The target was a SLAP domain-containing protein from Bacillaceae.

Target sequence: MQKLIFHPKWDKTISIKDRKLIELCFAEAAVMENQPIEFTPLWHARNHKQELLVTAIVHNTSKQPFSFHERKISYHDRAGKAAEHQFSIKSLIIEPHTSMPWTFIFPLNTIIKGPLHENAKLEI

Starting nanobody (VHH) binder, numbered sequentially along the chain: QVQLVESGGGLVQPGGSLRLSCAASGFTLDNGIAGWFRQDPGKEREFVAALFTLRGLTAYADSVKGRFTISRDNAKNTLYLQMNNPKPEDTAVYYCARRAPGTTPRDSLDAYYWGQGTQVTVSS

A model of the two together, with the target as the first chain:
């Protein structure tokens, strides 16, 4: 019953190859039932401001919509917590039983250590 | 300069095995998505296997599931495809692919880096 949905701005710009690979990742992801939010990381990047961009599938397996209002999210790898930032994303509401890809941007000053990216996860 | 170099192709008998390698230079295998595709002459490249490196999640085409295994060696910056019990229909040029680092979903200039390909021929 969990479904994968692309936000309209994603839908307009995503390449066919990225869409296919995200769909494959979603089909293979094992998520805990009845959790308000769980993440499957896809890839990372650094932008020209040296911010850490983490793209992940955001899973809402619960019966309630989930919104990002002052939500603390942390990024971890095999060496521990690498970044932490408070997010308010007015445009993103994740409906019940819905998974959506999204990019979380961690400003440079929220990066605690250089990420190794192995065994990466996001926690809310 | 980013480069992907496949090796390990050749002639193999049905029921045998072959391991393909893809050595990467210019960036590391830790950025997100790596995969193997294959192509017959005159056809589109088809998906074979993917590794979502941040989480270690794997996905396979139905036609190879249970016979092929994708893996990586981070110390050698190398992606592998272990081909067990190959069949004549697995004959193709196999390409290693990596998602370009530094791109976001909103950057429509997405690109995958591709290797030169390595021929695998399964005798009938």
């Amino acid at each position: 019953m969990q479904k994968l949905i692309f936000h309209p701005k994603w839908d307009k710009t995503i390449s066919i190859k990225d869409r296919k690979l995200i769909e494959l990742c979603f089909a293979e992801a094992a998520v805990m039932e009845n959790q308000p939010i769980e993440f499957t990381p896809l890839w990372h990047a650094r932008n020209h401001k040296q911010e850490l961009l983490v793209t992940a599938i955001v899973h809402n397996t619960s019966k309630q919509p989930f919104s990002f209002h002052e939500r603390k999210i942390s990024y971890h790898d095999r060496a521990g917590k690498a970044a932490e930032h408070q997010f308010s994303i007015k445009s993103l509401i994740i409906e019940p039983h819905t998974s959506m890809p999204w990019t979380f941007i961690f400003p440079l000053n929220t990066i605690i250590k250089g990420p190794l990216h192995e065994n990466a996860k996001l926690e809310i | 300069q980013v480069q992907l170099v496949e090796s390990g192709g050749g002639l193999v008998q049905p029921g045998g095995s072959l391991r393909l390698s893809c050595a990467a230079s210019g960036f590391t295998l830790d950025n997100g998505i790596a995969g193997w595709f294959r192509q017959d002459p005159g056809k589109e490249r088809e998906f074979v296997a993917a590794l979502f490196t941040l989480r270690g999640l794997t996905a396979y085409a139905d036609s190879v599931k249970g016979r092929f295994t994708i893996s990586r060696d981070n110390a050698k910056n190398t992606l592998y495809l272990q081909m067990n019990n190959p069949k004549p229909e697995d004959t193709a040029v196999y390409y290693c692919a990596r998602r370009a680092p530094g791109t976001t979903p909103r950057d429509s200039l997405d690109a995958y880096y591709w290797g030169q390909g390595t021929q695998v021929t399964v005798s009938s």

All structures and binding outcomes described here were computed rather than measured.

## Step 1: G32L/T104I

In the starting binder, G32 in CDR1 lightly touched target L42 and W43, and T104 in CDR3 grazed target L53. With G32L/T104I, computed binding went down sharply, and the starting design remained the current lead. The variant could not be placed reliably on the target. Leucine may have needed more room than glycine had left, although the two substitutions were not separated.

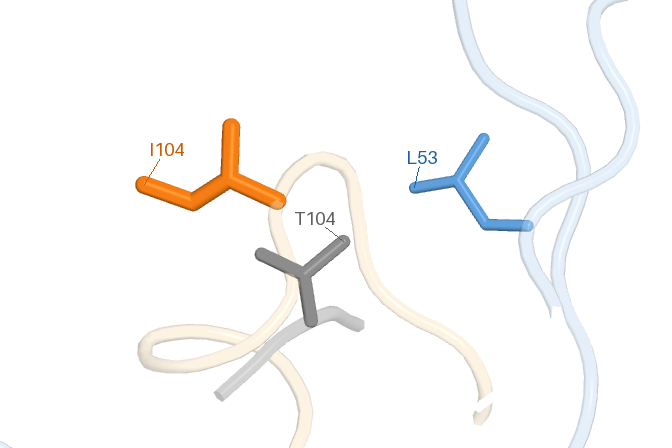
T104I beside target L53, with the variant overlaid on the earlier pose, the old side chain gray, the new one orange and target residues blue. Dashes in these pictures mark polar contacts in a single prediction; the text follows the consensus of the predictions, so the two can differ.

## Step 2: F52L/T58Y

F52L/T58Y changed two CDR2 residues: F52, which rested against target L21 and C25, and T58, which barely reached target E28. The variant came out far behind in the prediction and was dropped. No dependable binding arrangement emerged. The smaller leucine possibly covered this hydrophobic helix face less well than the aromatic ring had.

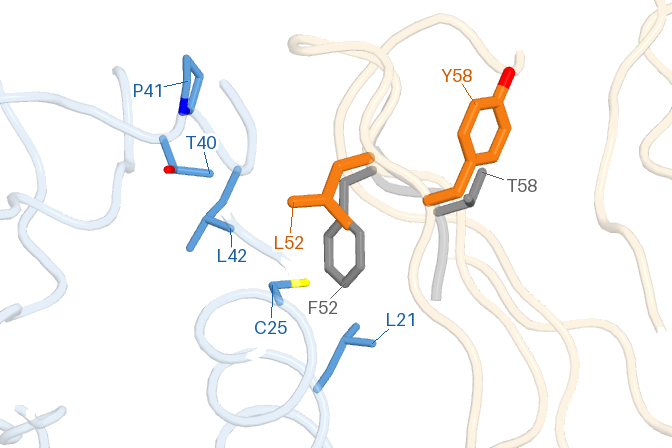
F52L/T58Y with target L21, C25, T40, P41 and L42.

## Step 3: I33L/P105F

Before I33L/P105F, binder I33 lay against target L21 and W43, while P105 contacted target W10 and made a backbone hydrogen bond to target T13. Computed binding fell steeply, and neither substitution was kept. The modelled complex was too uncertain to assign contacts. Removing proline may have loosened CDR3, or leucine may have fitted less well than the β-branched isoleucine.

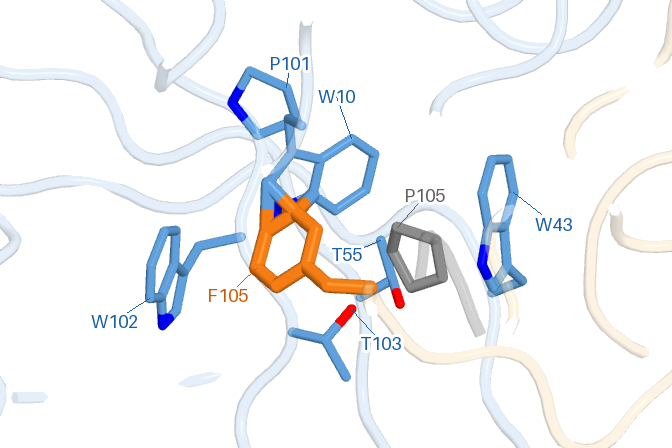
P105F among target residues including W10, W43 and W102.

## Step 4: F52L/T103S/Y112I

F52L/T103S/Y112I again replaced the ring next to target L21 and C25. In CDR3, binder T103 brushed target W43 and A45, and Y112 lay across target K17, D18 and L21, hydrogen bonding to D18. The prediction put this variant far behind the current lead. It yielded no trustworthy complex, plausibly because two aromatic contacts with the same target helix had been removed together.

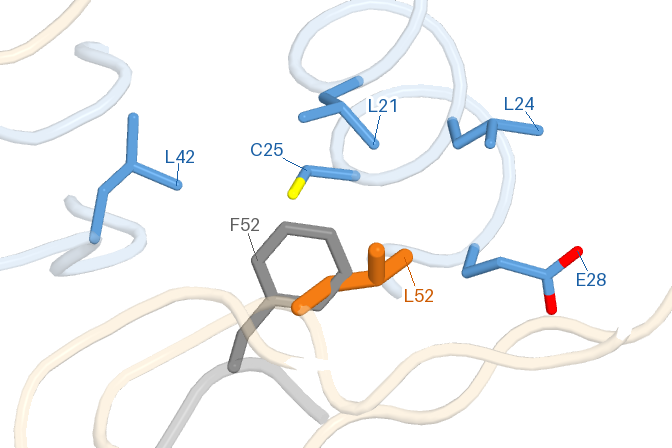
F52L with target L21, L24, C25, E28 and L42.

## Step 5: D30Y/R99K

D30Y/R99K altered two charged binder residues. D30 made a backbone hydrogen bond to target H44, and R99 in CDR3 contacted target W43 and formed a salt bridge with target D18. A large drop in computed binding left the starting design in place. The variant's position on the target was unresolved. Lysine preserved the charge but may have lacked the reach and flat guanidinium group of arginine; the bulky tyrosine could also have contributed.

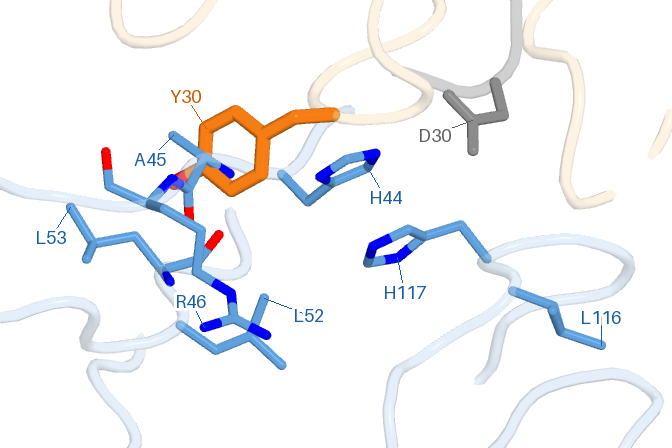
D30Y overlaid on the earlier pose, near target H44, R46, L116 and H117.

## Step 6: R55I/T104D

Binder R55 in CDR2 contacted target T40 and P41, with a hydrogen bond to T40, whereas T104 only skimmed target L53. R55I/T104D came out ahead in the prediction and became the current lead.

I55 retained the contact with target P41, and D104 settled against target L53. Elsewhere, framework K65 gained a salt bridge with target E28, and binder R106 no longer held its positive charge close to target K9. A nonpolar partner for the proline and better charge pairing may have outweighed the lost hydrogen bond, though neither substitution could be credited alone.

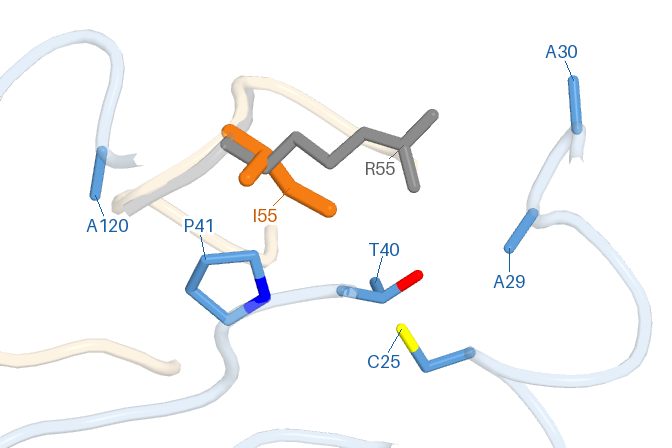
R55I near target A29, T40, P41 and A120.

## Step 7: N31D/G102D/T103G

N31D/G102D/T103G involved binder N31, whose backbone hydrogen bonded to that of target H44, and binder G102 and T103, both in marginal contact with target A45 (G102 also with R46). Computed binding went up, and all three substitutions were carried forward.

D31 preserved the backbone bond, and D102 and G103 remained peripheral. Binder R99 and R106 gained packing against target D18 and K9, respectively, while D30 lost its bond to target H44. The substituted residues' own contacts did not explain the gain, which may have reflected a shift in loop shape.

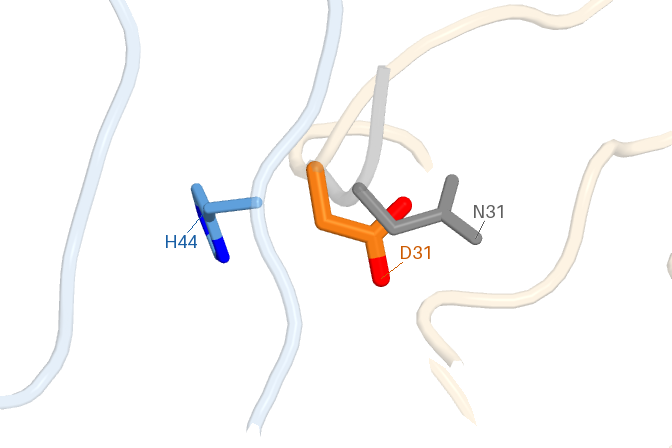
N31D beside target H44.

## Step 8: A34L/L57R/Y112F

Of the binder residues changed by A34L/L57R/Y112F, A34 had no consistent target contact, L57 sat against target C25, E28 and A29, and Y112 spanned target K17, D18 and L21. This combination came out behind in the prediction and was set aside.

L34 still made no stable contact, and R57 only grazed target E28, A29 and A30. F112 stayed against target K17 and L21 but, lacking a hydroxyl, lost the hydrogen bond to D18. Binder D31 also lost its backbone bond to target H44. Reduced nonpolar packing and the missing bonds were both plausible causes.

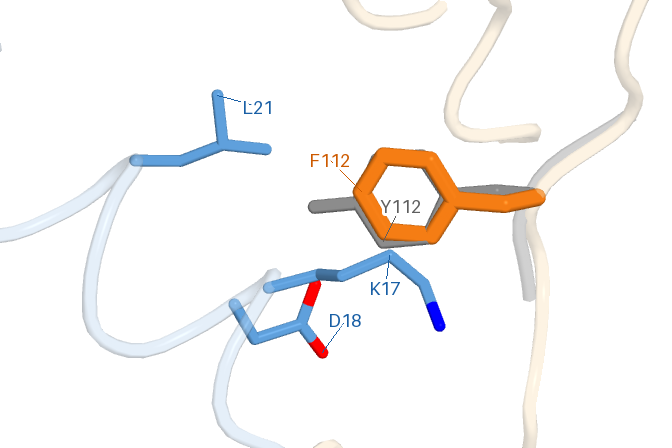
Y112F with target K17, D18 and L21.

## Step 9: I33P/Y112F

I33P/Y112F combined a change at the isoleucine touching target L21 and W43 with removal of the hydroxyl bonded to target D18. Computed binding went down, so the current lead stood. P33 reached the same two target residues, and F112 again lost target D18. Contacts from binder F47 to target L21 and from binder R106 to target K9 also disappeared. Proline's backbone constraint may have added to any cost of the missing hydroxyl.

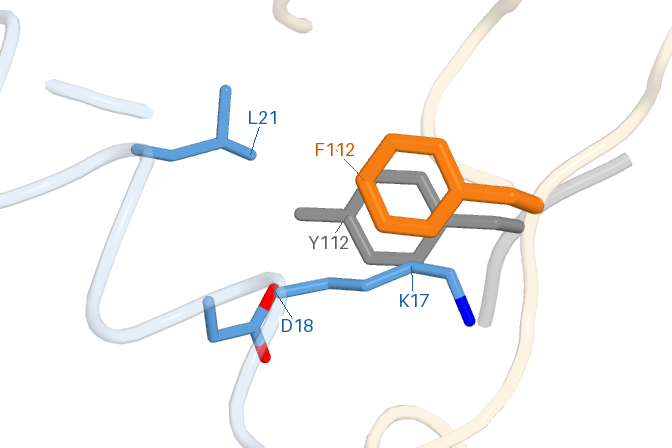
Y112F alongside target K17, D18 and L21.

## Step 10: F52I/R106Y

In the current lead, F52 contacted target L21, C25 and L42, and R106 contacted target K9 and W10, with a backbone hydrogen bond to target T13. F52I/R106Y finished far behind in the prediction and was discarded.

I52 no longer reached target L21, and Y106 kept only the backbone bond. Binder D31 and P105 also lost their links to target H44 and W10, respectively. The decline probably reflected thinner packing in both substituted loops.

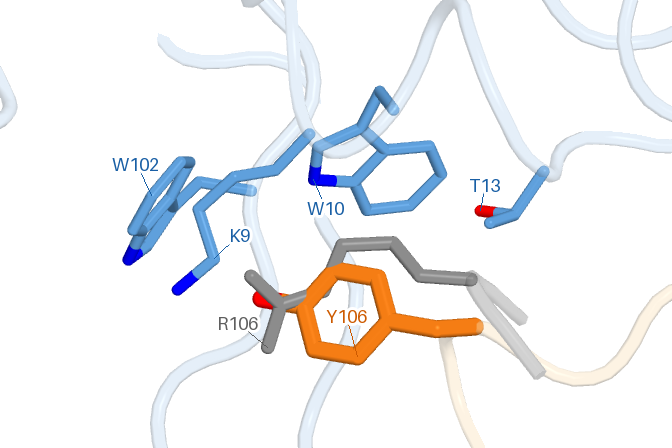
R106Y with target K9, W10, T13 and W102.

## Step 11: F52Y/Y112V

F52Y/Y112V added a hydroxyl to the ring facing target L21, C25 and L42 and shortened the residue covering target K17, D18 and L21. Computed binding dropped markedly, leaving the current lead unchanged.

Y52 kept its packing and added hydrogen bonds to the backbone of target L21 and C25, but V112 reached only target K17. The new bonds apparently did not compensate for the smaller residue at 112, and placing a hydroxyl in a nonpolar site may have carried its own cost.

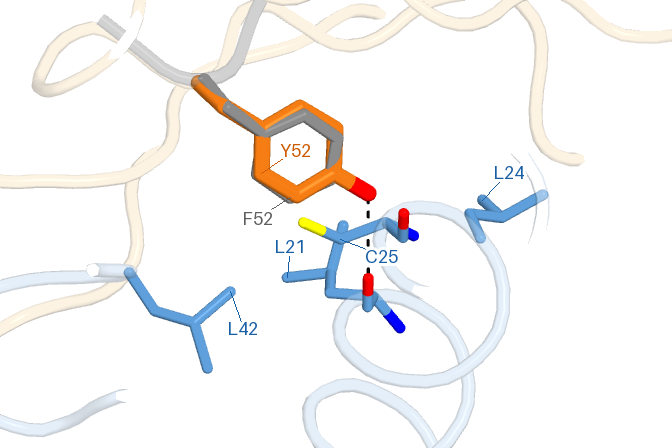
F52Y among target L21, L24, C25 and L42.

## Step 12: D30N/Y112F

Binder D30 by now only brushed target L116 and H117, while Y112 still hydrogen bonded to target D18. With D30N/Y112F, computed binding stayed about level, and the pair was not adopted.

N30 made a backbone hydrogen bond to target H44, and F112 contacted only target K17 and L21. Either the tyrosine hydroxyl mattered little or D30N offset its loss. The declines in steps 8 and 9 therefore could not be assigned to Y112F alone.

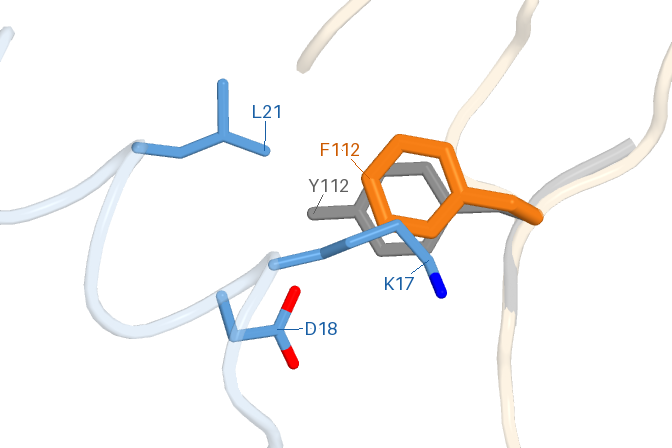
Y112F next to target K17, D18 and L21.

## Step 13: D30N/D107P

D30N/D107P repeated the substitution near target L116 and H117, this time with a change at D107 in CDR3, which scarcely touched target T13. The variant came out ahead in the prediction and took over as the current lead.

N30 hydrogen bonded to the backbone of target L116, and P107 lay against target W10. Binder P105 exchanged target W10 and W43 for target L53 and T103, forming a backbone hydrogen bond to the latter, while binder R106 lost its bond to target T13. Proline may have stiffened CDR3 while offering a nonpolar ring to the tryptophan, and asparagine supplied a side-chain donor that aspartate lacked. Their separate contributions remained unknown.

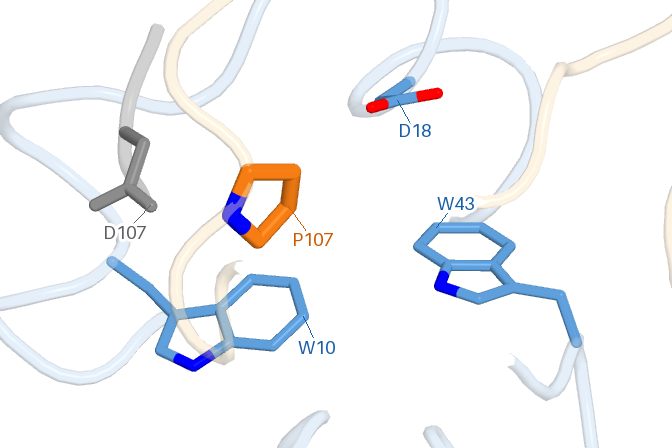
D107P with target W10, D18 and W43, the old binder overlaid on the new pose.

## Step 14: I55Y/D104P/S108F

Before I55Y/D104P/S108F, binder I55 rested on target P41, and D104 and S108 made only slight contact with target L53 and T13, respectively. Computed binding went down by a wide margin, and the variant was dropped.

Y55 spread over target A29, T40 and P41, P104 grazed target A45, and F108 found no lasting partner. Binder N30, D31 and L54 lost hydrogen bonds to the backbone of target L116, H44 and N119, respectively. Added bulk or a more constrained CDR3 may have pushed the loops out of alignment.

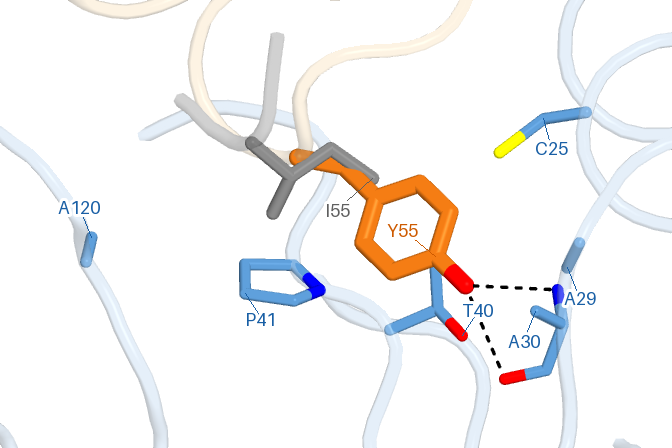
I55Y near target A29, T40, P41 and A120.

## Step 15: N30I/R99P

N30I/R99P replaced the asparagine bonded to target L116 and the arginine that engaged target D18 and W43. The prediction placed it far behind the current lead. I30 and P99 barely reached target L116 and L21, respectively, and the salt bridge from binder D110 to target K17 also vanished. Neither new side chain could reproduce the earlier polar interactions, a likely reason for the loss, and proline may also have distorted CDR3.

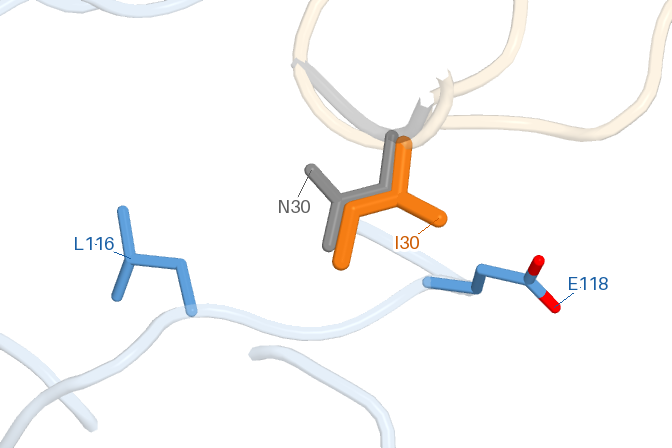
N30I beside target L116 and E118.

## Step 16: R106P/P107G

R106P/P107G changed the CDR3 neighbors that contacted target K9 and W10, respectively. Computed binding went down, and the current lead was retained. P106 only skimmed target K9, W10 and T13, while G107 made a backbone hydrogen bond to T13. Binder P105 lost its bond to target T103 and its contact with target I105. Moving the proline and introducing a flexible glycine probably loosened this segment's fit.

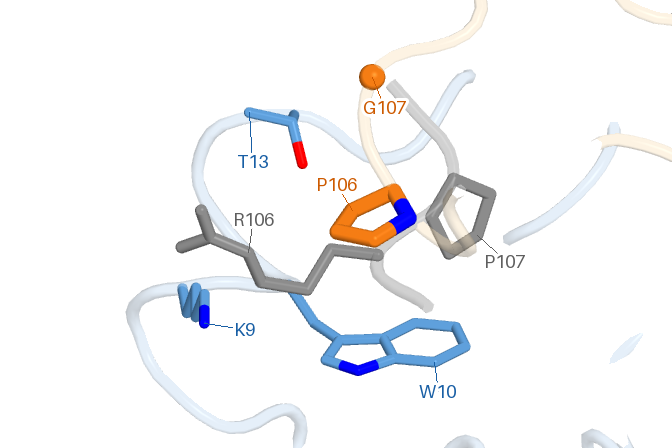
R106P/P107G with target K9, W10 and T13, the old binder overlaid on the new pose.

## Step 17: T58H/A59V

In CDR2, T58 lightly touched target E28, and A59 lightly touched target L24 and E28. T58H/A59V came out roughly even in the prediction and was not carried forward. H58 remained marginal and V59 packed against target L24, but binder N30 lost its hydrogen bond to target L116. The gain and loss may have cancelled.

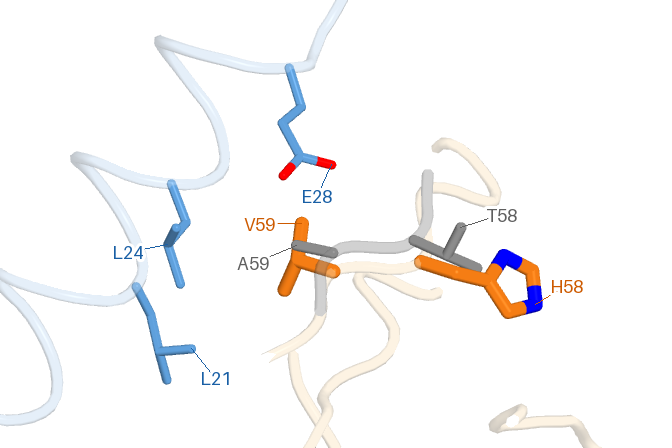
T58H/A59V with target L21, L24 and E28.

## Final design

The best design overall came from step 13 and carried D30N/N31D/R55I/G102D/T103G/T104D/D107P. It came out far ahead of the starting binder in the prediction, with a confidently modelled interface.

Final sequence: QVQLVESGGGLVQPGGSLRLSCAASGFTLNDGIAGWFRQDPGKEREFVAALFTLIGLTAYADSVKGRFTISRDNAKNTLYLQMNNPKPEDTAVYYCARRAPDGDPRPSLDAYYWGQGTQVTVSS

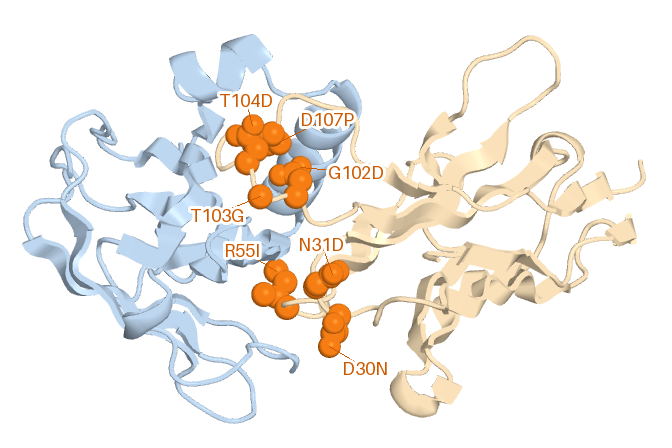
The whole final complex, with the target pale blue, the binder pale orange and side chains that differ from the start as orange spheres.

## What the predictions favored

Because substitutions were always made in groups, preferences at single positions remained inferences. The predictions favored a hydrophobic center in which binder I33, F47, F52 and L57 covered the target surface around L21, L24, C25, L42 and W43. Beside it, nonpolar L54 and I55 met target P41.

Polar interactions surrounded this center. Favored designs paired an arginine at binder position 99 with target D18 and kept an aromatic ring at 112 over target K17 and L21, with the need for its hydroxyl less certain. In the final model, binder D110 and K65 formed salt bridges with target K17 and E28, respectively. Binder N30 supplied a hydrogen bond to the backbone of target L116, D31 paired its backbone with target H44, and L54 did likewise with target N119 and A120. In CDR3, proline at 105 fitted against target L53, T103 and I105, and proline at 107 against target W10.

The predictions disfavored combinations that replaced binder I33, F52, R99, P105 or R106, enlarged G32, put arginine at 57 or left a smaller aliphatic residue at 112. Extra bulk at the edge of the interface brought no computed benefit when hydrogen bonds to the target backbone were lost along with it.